Scientist: How does the starting design, a 94-residue minibinder, sit on its target, an mRNA-degrading endonuclease from Poribacteria bacterium?

Target: MVSSTLYSGDYIPVRGDVVEINLDPQQGSEIRKRRPAVVVSSWNFNLRQNIAVVCPITRTVRGIAFEVPIPDGLPVDGVIRVDQVKSLDWGARGVKYLCYLPDEIIDIVSDKIEAIIWGE

Starting design: NAFFEIADEFERAMSEGFRELRRFPPDDPKIIALRRRLFSAARKGHAEMSSRYARLKAAESAGDEEAIEEELEELREFVREMRREIEEILEEAQ

Co-folded model of the target and the binder:
């Protein structure tokens, strides 16, 4: 019930959502391979700016400090690459909601972004 | 413009709710449950607002001023209901 009713069809990315989106270079008009990513920017920002800040998810584990494992029980697996954070035009790239992360995982991702910015 | 003002009100209320819950012991099962309830409310709120934004855009494209006004009023009522839910959560935390 809750999971199906959280997705309307007029989807605007929400912080903590895992989405499927084209992550390739900003060519907007090209059909590219789609990859899972975590939305880290707020719903307000995403709506107003038509931009979303995302971290890709990959099954390739390097064992570095900026990888955050995806918890068991979600329809995606692998690690969140916080060091590969990027800004994308989500409308032009075709965003699709997959699931959402527990808030404690979202907090960890946010802390690592902060560490990247401040050098901590 | 009016939509964004109402959306900002919702975002501020949710932010304050999470901030206030941090004042309580984070390992208390009651506080954990209340935080989950607040998180669920935020997710429901964003989904509802996204749907209403789409309807508002459709009304604007059609030039339907009555539909625009109705959507904005319904959104204000929705945000009032969400604020009451946040207040109830915070009262229960006491």

Colleague: Nothing here is measured in a lab; structures and outcomes alike are computed. Two helices make the contacts. From helix 1, binder F3, F4 and A7 cover target W43, L47 and R48, while binder D8 and E11 meet target N44. From helix 2, binder H46, M49 and S50 surround target W43, binder F39 rests on target D103 and I106, and binder R35 and R43 pair with target acids.

Scientist: In the first trial, is F4M/E11D/S51R predicted to improve binding, or is it a liability?

Colleague: A liability, so the starting design remains the parent. Binder M4 still touches target L47 and R48 but loses the backbone hydrogen bond to R48. Binder D11 hydrogen-bonds to target N44, binder R51 makes no lasting contact, and binder R35 lets go of target D107. The lost bonds may outweigh the new one.

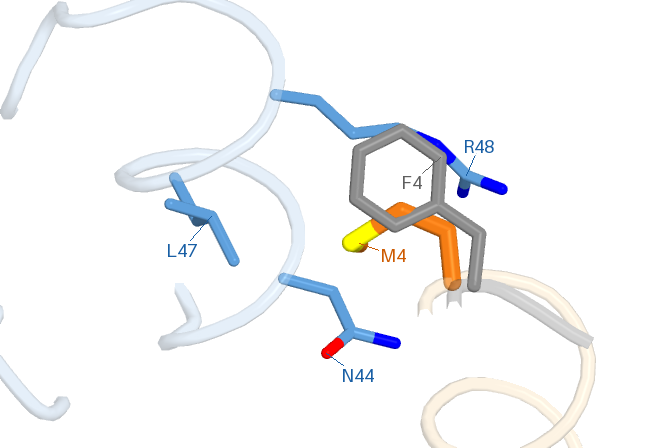
F4M beside target N44, L47 and R48, with the old side chain gray, the new one orange and target residues blue. Here and below, any dashes link polar atoms that lie close in one sampled model; the description keeps to bonds found in a majority of the models.

Scientist: Is R35D/F39Q/S50Y expected to bind worse than the parent?

Colleague: Yes, far worse, with no reliable placement on the target. Binder R35 pairs with target D103 and D107, which would probably repel an aspartate. Glutamine gives up the ring at binder 39, and tyrosine may crowd binder S50's spot against target I12 and W43.

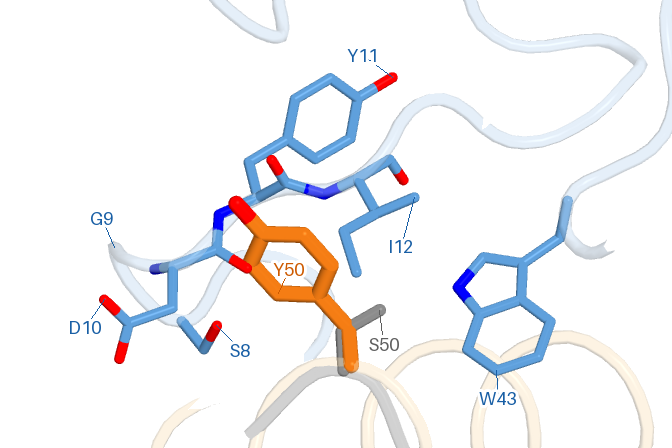
S50Y overlaid on the parent's pose, near target D10, I12 and W43.

Scientist: Does D8E/F39N/M49G bring stronger predicted binding?

Colleague: No, it matches the parent, which stays. Binder E8 only grazes target N44 and R48, and binder G49 nearly loses target W43. Binder N39 trades contact with target I106 for a hydrogen bond to D103, and binder E11 gains target W43, perhaps offsetting the losses.

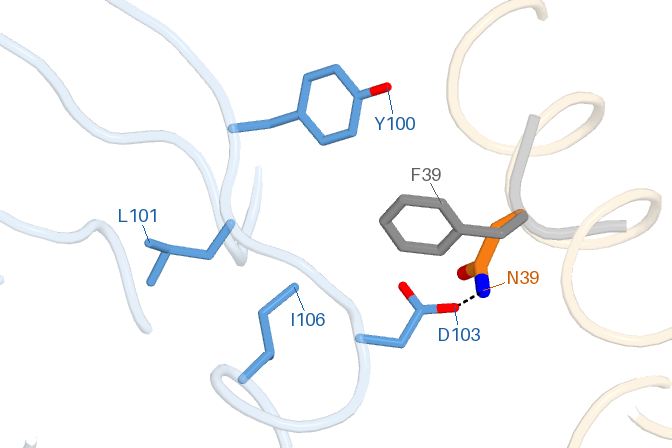
F39N near target Y100, D103 and I106.

Scientist: Is A7S/S40L/A47I predicted to bind more strongly?

Colleague: Yes, and it becomes the parent. Binder L40 lies against target Y100, where serine had no lasting contact. Binder I47 meets target Y7 instead of L6, while binder S7 keeps target W43. Larger hydrophobic side chains on these aromatic rings plausibly help, though no substitution is isolated.

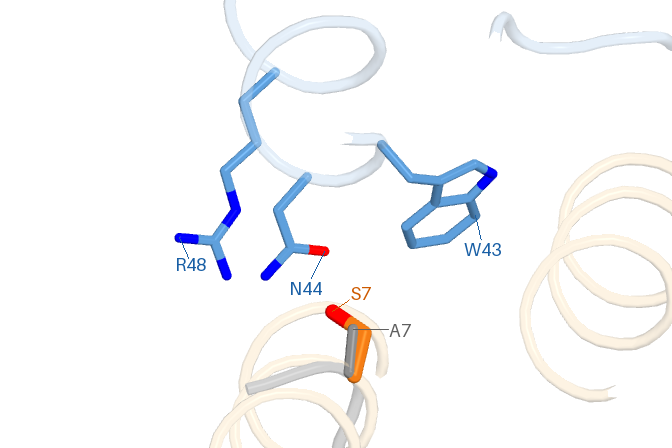
A7S beside target W43, N44 and R48.

Scientist: Should F4H/E11K/F39Y/R43D help binding or hurt it?

Colleague: It is predicted to hurt badly, leaving no dependable pose. Binder R43 forms a salt bridge with target D17, so aspartate there would likely turn attraction into repulsion. The substitutions at binder 4, 11 and 39 can't be judged separately.

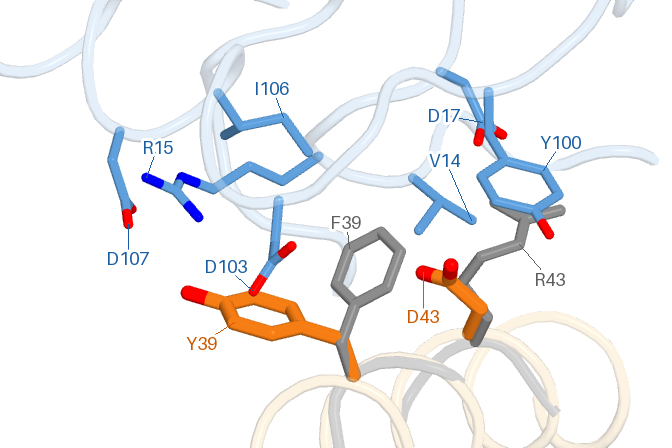
F39Y and R43D overlaid on the parent's pose, near target D17, Y100 and D103.

Scientist: Does D8E/M49I/S51A come out worse than the parent?

Colleague: Yes, far worse in the prediction. Binder E8 keeps the salt bridge to target R48 but loses the hydrogen bond to N44. Binder I49 still touches target W43, and position 51 stays out of contact. Since D8E also appears in a neutral trial, these contacts don't explain so large a drop.

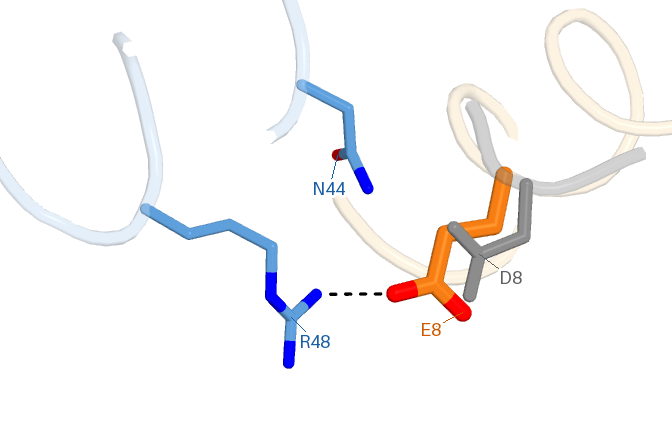
D8E beside target N44 and R48.

Scientist: Does E11Q/F39Y/G45A strengthen the modelled binding?

Colleague: Yes, and it is the new parent. Binder Y39 keeps phenylalanine's contacts with target Y100, D103 and I106, adds P102, and hydrogen-bonds to the backbone of target L101, a natural job for its hydroxyl. Binder Q11 stays on target N44, while binder S7 leaves target W43. Binder A45 has no lasting contact but may steady helix 2, so the credit could be shared.

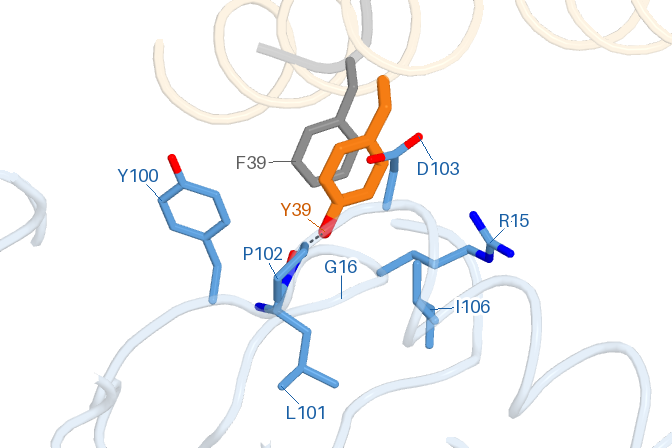
F39Y among target Y100, L101, P102, D103 and I106.

Scientist: Is D8E/R35P/Y39H/Y53H predicted to bind more tightly?

Colleague: No, much more weakly. Binder P35 loses the salt bridge to target D107, and proline may distort the helix. Binder H39 retains only target D103, binder E8 loses target N44, and binder H53 still touches target L47. Binder H46 also loses target V14 and its hydrogen bond to W43.

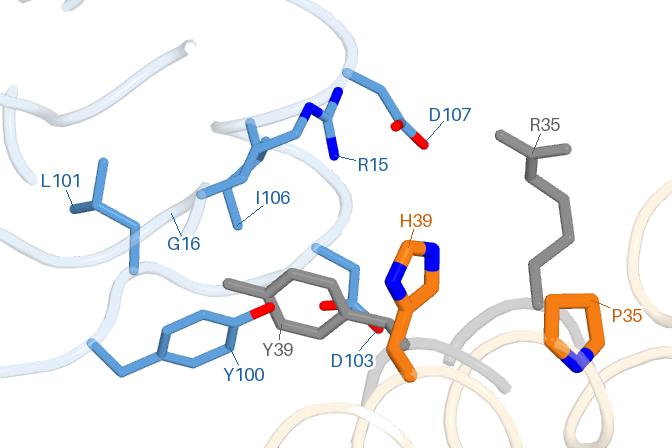
Y39H and R35P near target L101, D103 and D107.

Scientist: Is F4V/R36K/L40Q/R43Q a predicted gain or a liability?

Colleague: A severe liability, with no trustworthy pose. In the parent, binder R43 bonds to target Y7, Y97 and D17, a network that uncharged glutamine probably can't reproduce. The trial also shrinks binder F4, makes binder L40 polar beside target Y100, and replaces binder R36, which pairs with target D103 and E104.

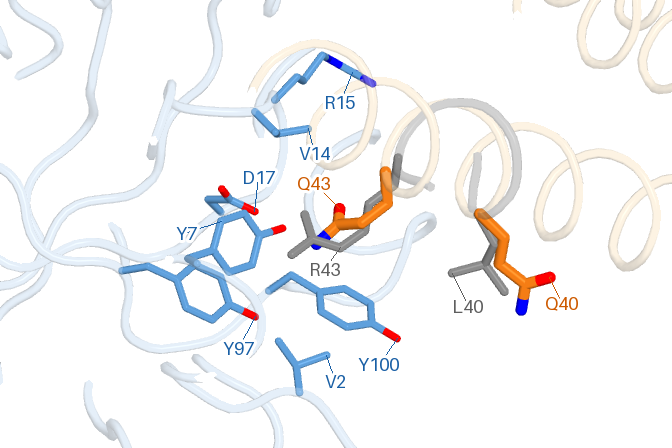
R43Q and L40Q overlaid on the parent's pose, near target Y7, D17, Y97 and Y100.

Scientist: Is D8E/Q11E/Y39H/M49F expected to be the weaker binder?

Colleague: Yes, by a wide margin. Binder H39 hydrogen-bonds to target D107 but loses Y100, L101 and P102. Binder R36 and L40 lose target D103 and Y100, suggesting that this whole patch loosens. Binder E8 again lacks its bond to target N44, while binder E11 and F49 keep their partners.

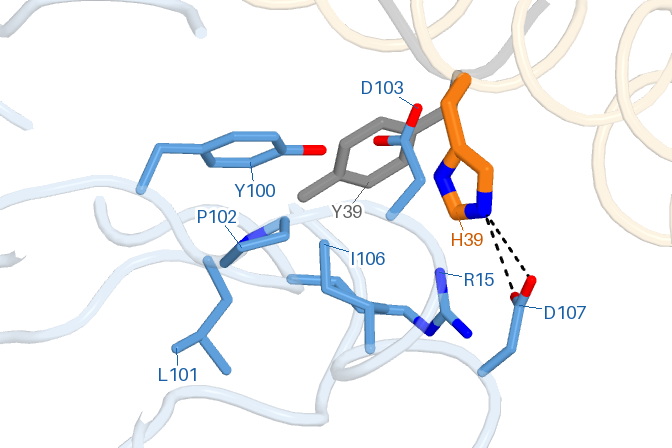
Y39H near target Y100, D103, I106 and D107.

Scientist: Does F18Y/I32K/H46Y lead to stronger computed binding?

Colleague: No, it is level with the parent, which stays. Like histidine, binder Y46 lies against target V14 and W43 and keeps a backbone hydrogen bond to W43. Binder Y18 merely brushes target R15, and binder K32 hardly reaches target D103 and E104.

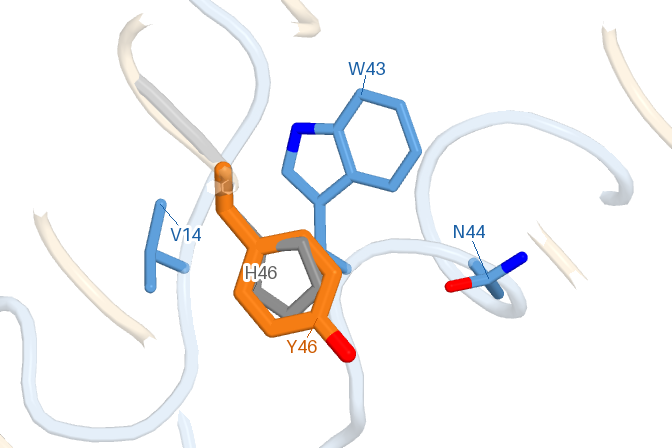
H46Y beside target V14, W43 and N44.

Scientist: Is D8E/Y39D/I47L predicted to hold the target more firmly?

Colleague: No, far less firmly. Binder D39 gives up tyrosine's contacts and puts a negative charge near target D103, probably repelling it. Binder R36 and L40 again lose target D103 and Y100. Binder E8 scarcely reaches target N44 and R48, while binder L47 keeps target Y7.

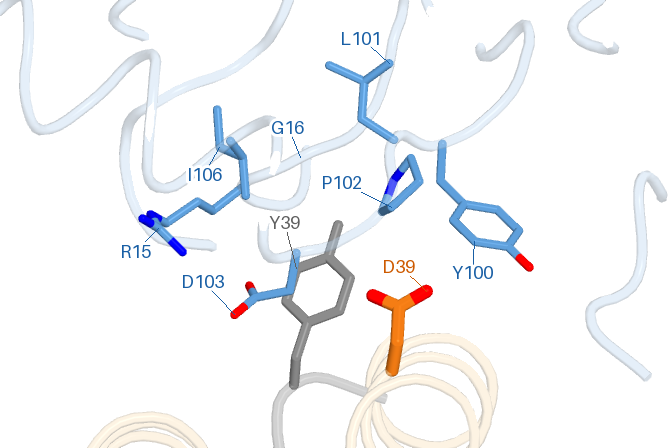
Y39D near target Y100, D103 and I106.

Scientist: Does F18Y/K44E/L56Y improve predicted binding or harm it?

Colleague: Neither, so the parent is kept. Binder 44 and 56 lack lasting contacts before and after, and binder Y18 only skims target R15. Binder F3 and S50 lose their packing on target W43 and I12 without evident cost.

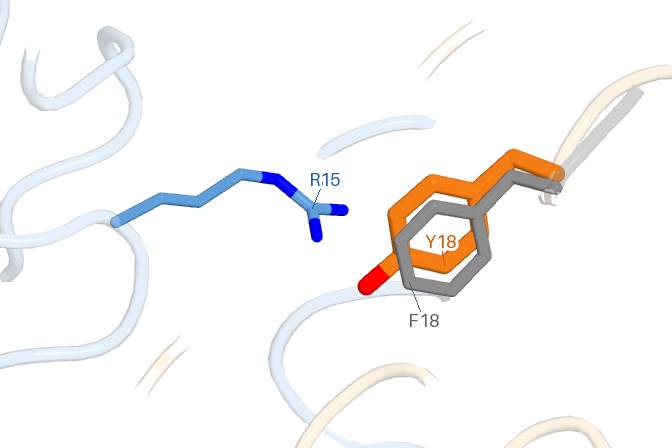
F18Y near target R15.

Scientist: Does R36N/R43V/I47F fall below the parent?

Colleague: Far below in predicted binding, with no convincing pose. The trial removes the binder arginines that pair with target D17, D103 and E104, and valine can't replace those bonds. Binder F47 may also be too bulky beside target Y7.

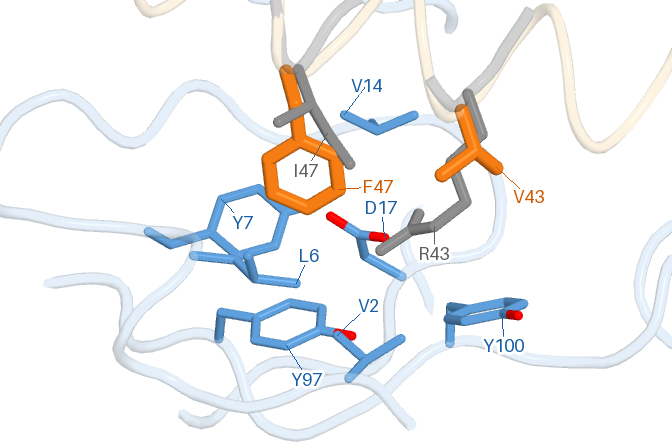
R43V and I47F overlaid on the parent's pose, near target Y7, D17 and Y100.

Scientist: Should F4E/Q11E/Y39F/H46R bring about stronger binding?

Colleague: No, predicted binding weakens greatly. Binder F39 lacks the hydroxyl and loses target L101 and P102. Binder E4 loses target L47, and binder R46 keeps target V14 and W43 but not the backbone hydrogen bond. Binder E11 adds target W43, but binder R36 loses target D103. Several losses probably add up.

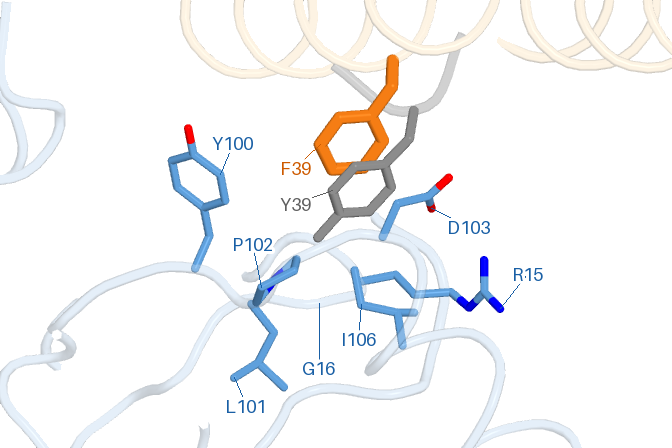
Y39F near target Y100, L101 and P102.

Scientist: Is Q11L/I32K/L40V/M49Q predicted to bind more strongly?

Colleague: No, far more weakly, and the binder sits differently. Binder V40 meets target D10 instead of Y100, binder Q49 leaves target W43 to hydrogen-bond with R48, binder L11 adds target W43, and binder K32 has no lasting contact. Reduced hydrophobic surface at 40 and 49 may contribute to the shift.

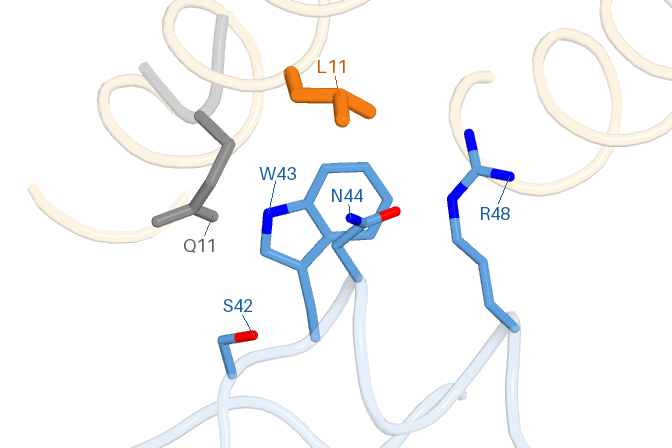
Q11L near target S42, W43 and N44.

Scientist: Is F3W/R35M/I47M expected to be an asset or a liability?

Colleague: A large liability, with no reliable pose. Tryptophan may crowd binder F3's place on target W43, binder M35 can't form a salt bridge with target D107, and flexible binder M47 may fit target Y7 less snugly. Which matters most is unclear.

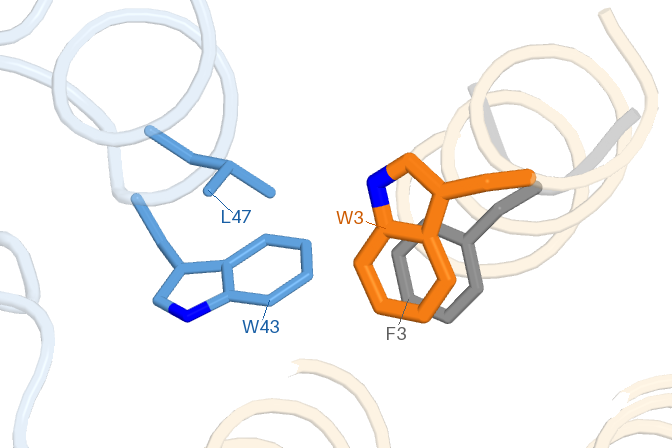
F3W overlaid on the parent's pose, near target W43 and L47.

Scientist: Does M14D/K44E/H46Y/R84E bind worse in the prediction?

Colleague: No, better, and it becomes the parent. Binder Y46 keeps histidine's contacts with target V14 and W43, and the other substituted positions have no lasting contact. Binder R22 gains a salt bridge to target D107, while binder A54 leaves target D10. H46Y and K44E each appear in neutral trials, so the contacts don't reveal which substitution helps.

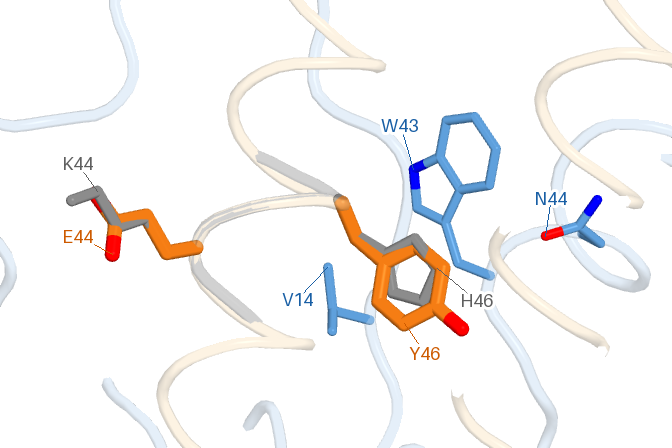
H46Y and K44E, shown with target V14, W43 and N44.

Scientist: Does F4M/Y39K/R43Y give stronger predicted binding?

Colleague: No, much weaker, so the parent stays. Binder Y43 hydrogen-bonds to target D17 but loses the salt bridge and the bonds to Y7 and Y97. Binder K39 pairs with target D107 but abandons Y100, L101, P102 and I106. Binder M4 adds target N44, while binder R22 and R36 lose target D107 and D103. The new contacts apparently can't replace the old network.

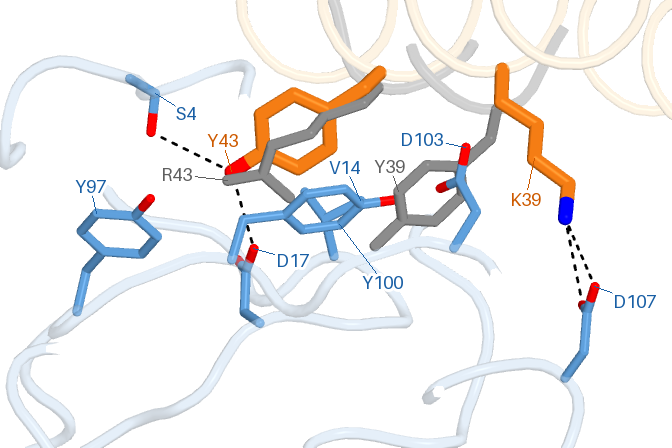
R43Y and Y39K near target D17, Y100, D103 and D107.

Scientist: Which design is best overall?

Colleague: The one combining A7S/S40L/A47I, E11Q/F39Y/G45A and M14D/K44E/H46Y/R84E. It is predicted to bind far better than the start, with a confidently modelled interface.

Final design: NAFFEISDEFQRADSEGFRELRRFPPDDPKIIALRRRLYLAAREAYIEMSSRYARLKAAESAGDEEAIEEELEELREFVREMREEIEEILEEAQ

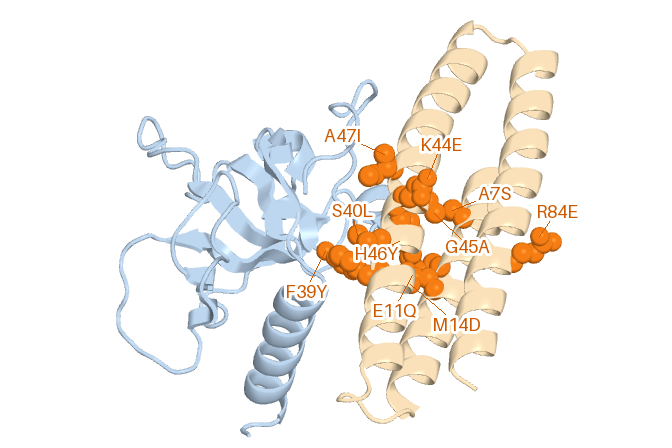
The final complex, with the target pale blue, the binder pale orange and side chains that differ from the start as orange spheres.

Scientist: What does this target want from a binder?

Colleague: Around target W43 and L47, the predictions favor aromatic and hydrophobic cover from binder F3, F4, Y46, M49 and Y53, with small serines at 7 and 50. Polar binder D8 and Q11 serve target N44, R48 and S42. Around target Y100 and Y7, they favor binder Y39, with its hydrogen bond to the target backbone, alongside hydrophobic L40 and I47. Binder arginines at 22, 36 and 43 meet the target's acids.

The predictions disfavor acids at binder 35, 39 or 43, proline within helix 2, and giving up binder R43 or Y39. Every trial replacing binder F4 or R35 also fares worse. Because substitutions always come in groups, these are patterns rather than isolated effects.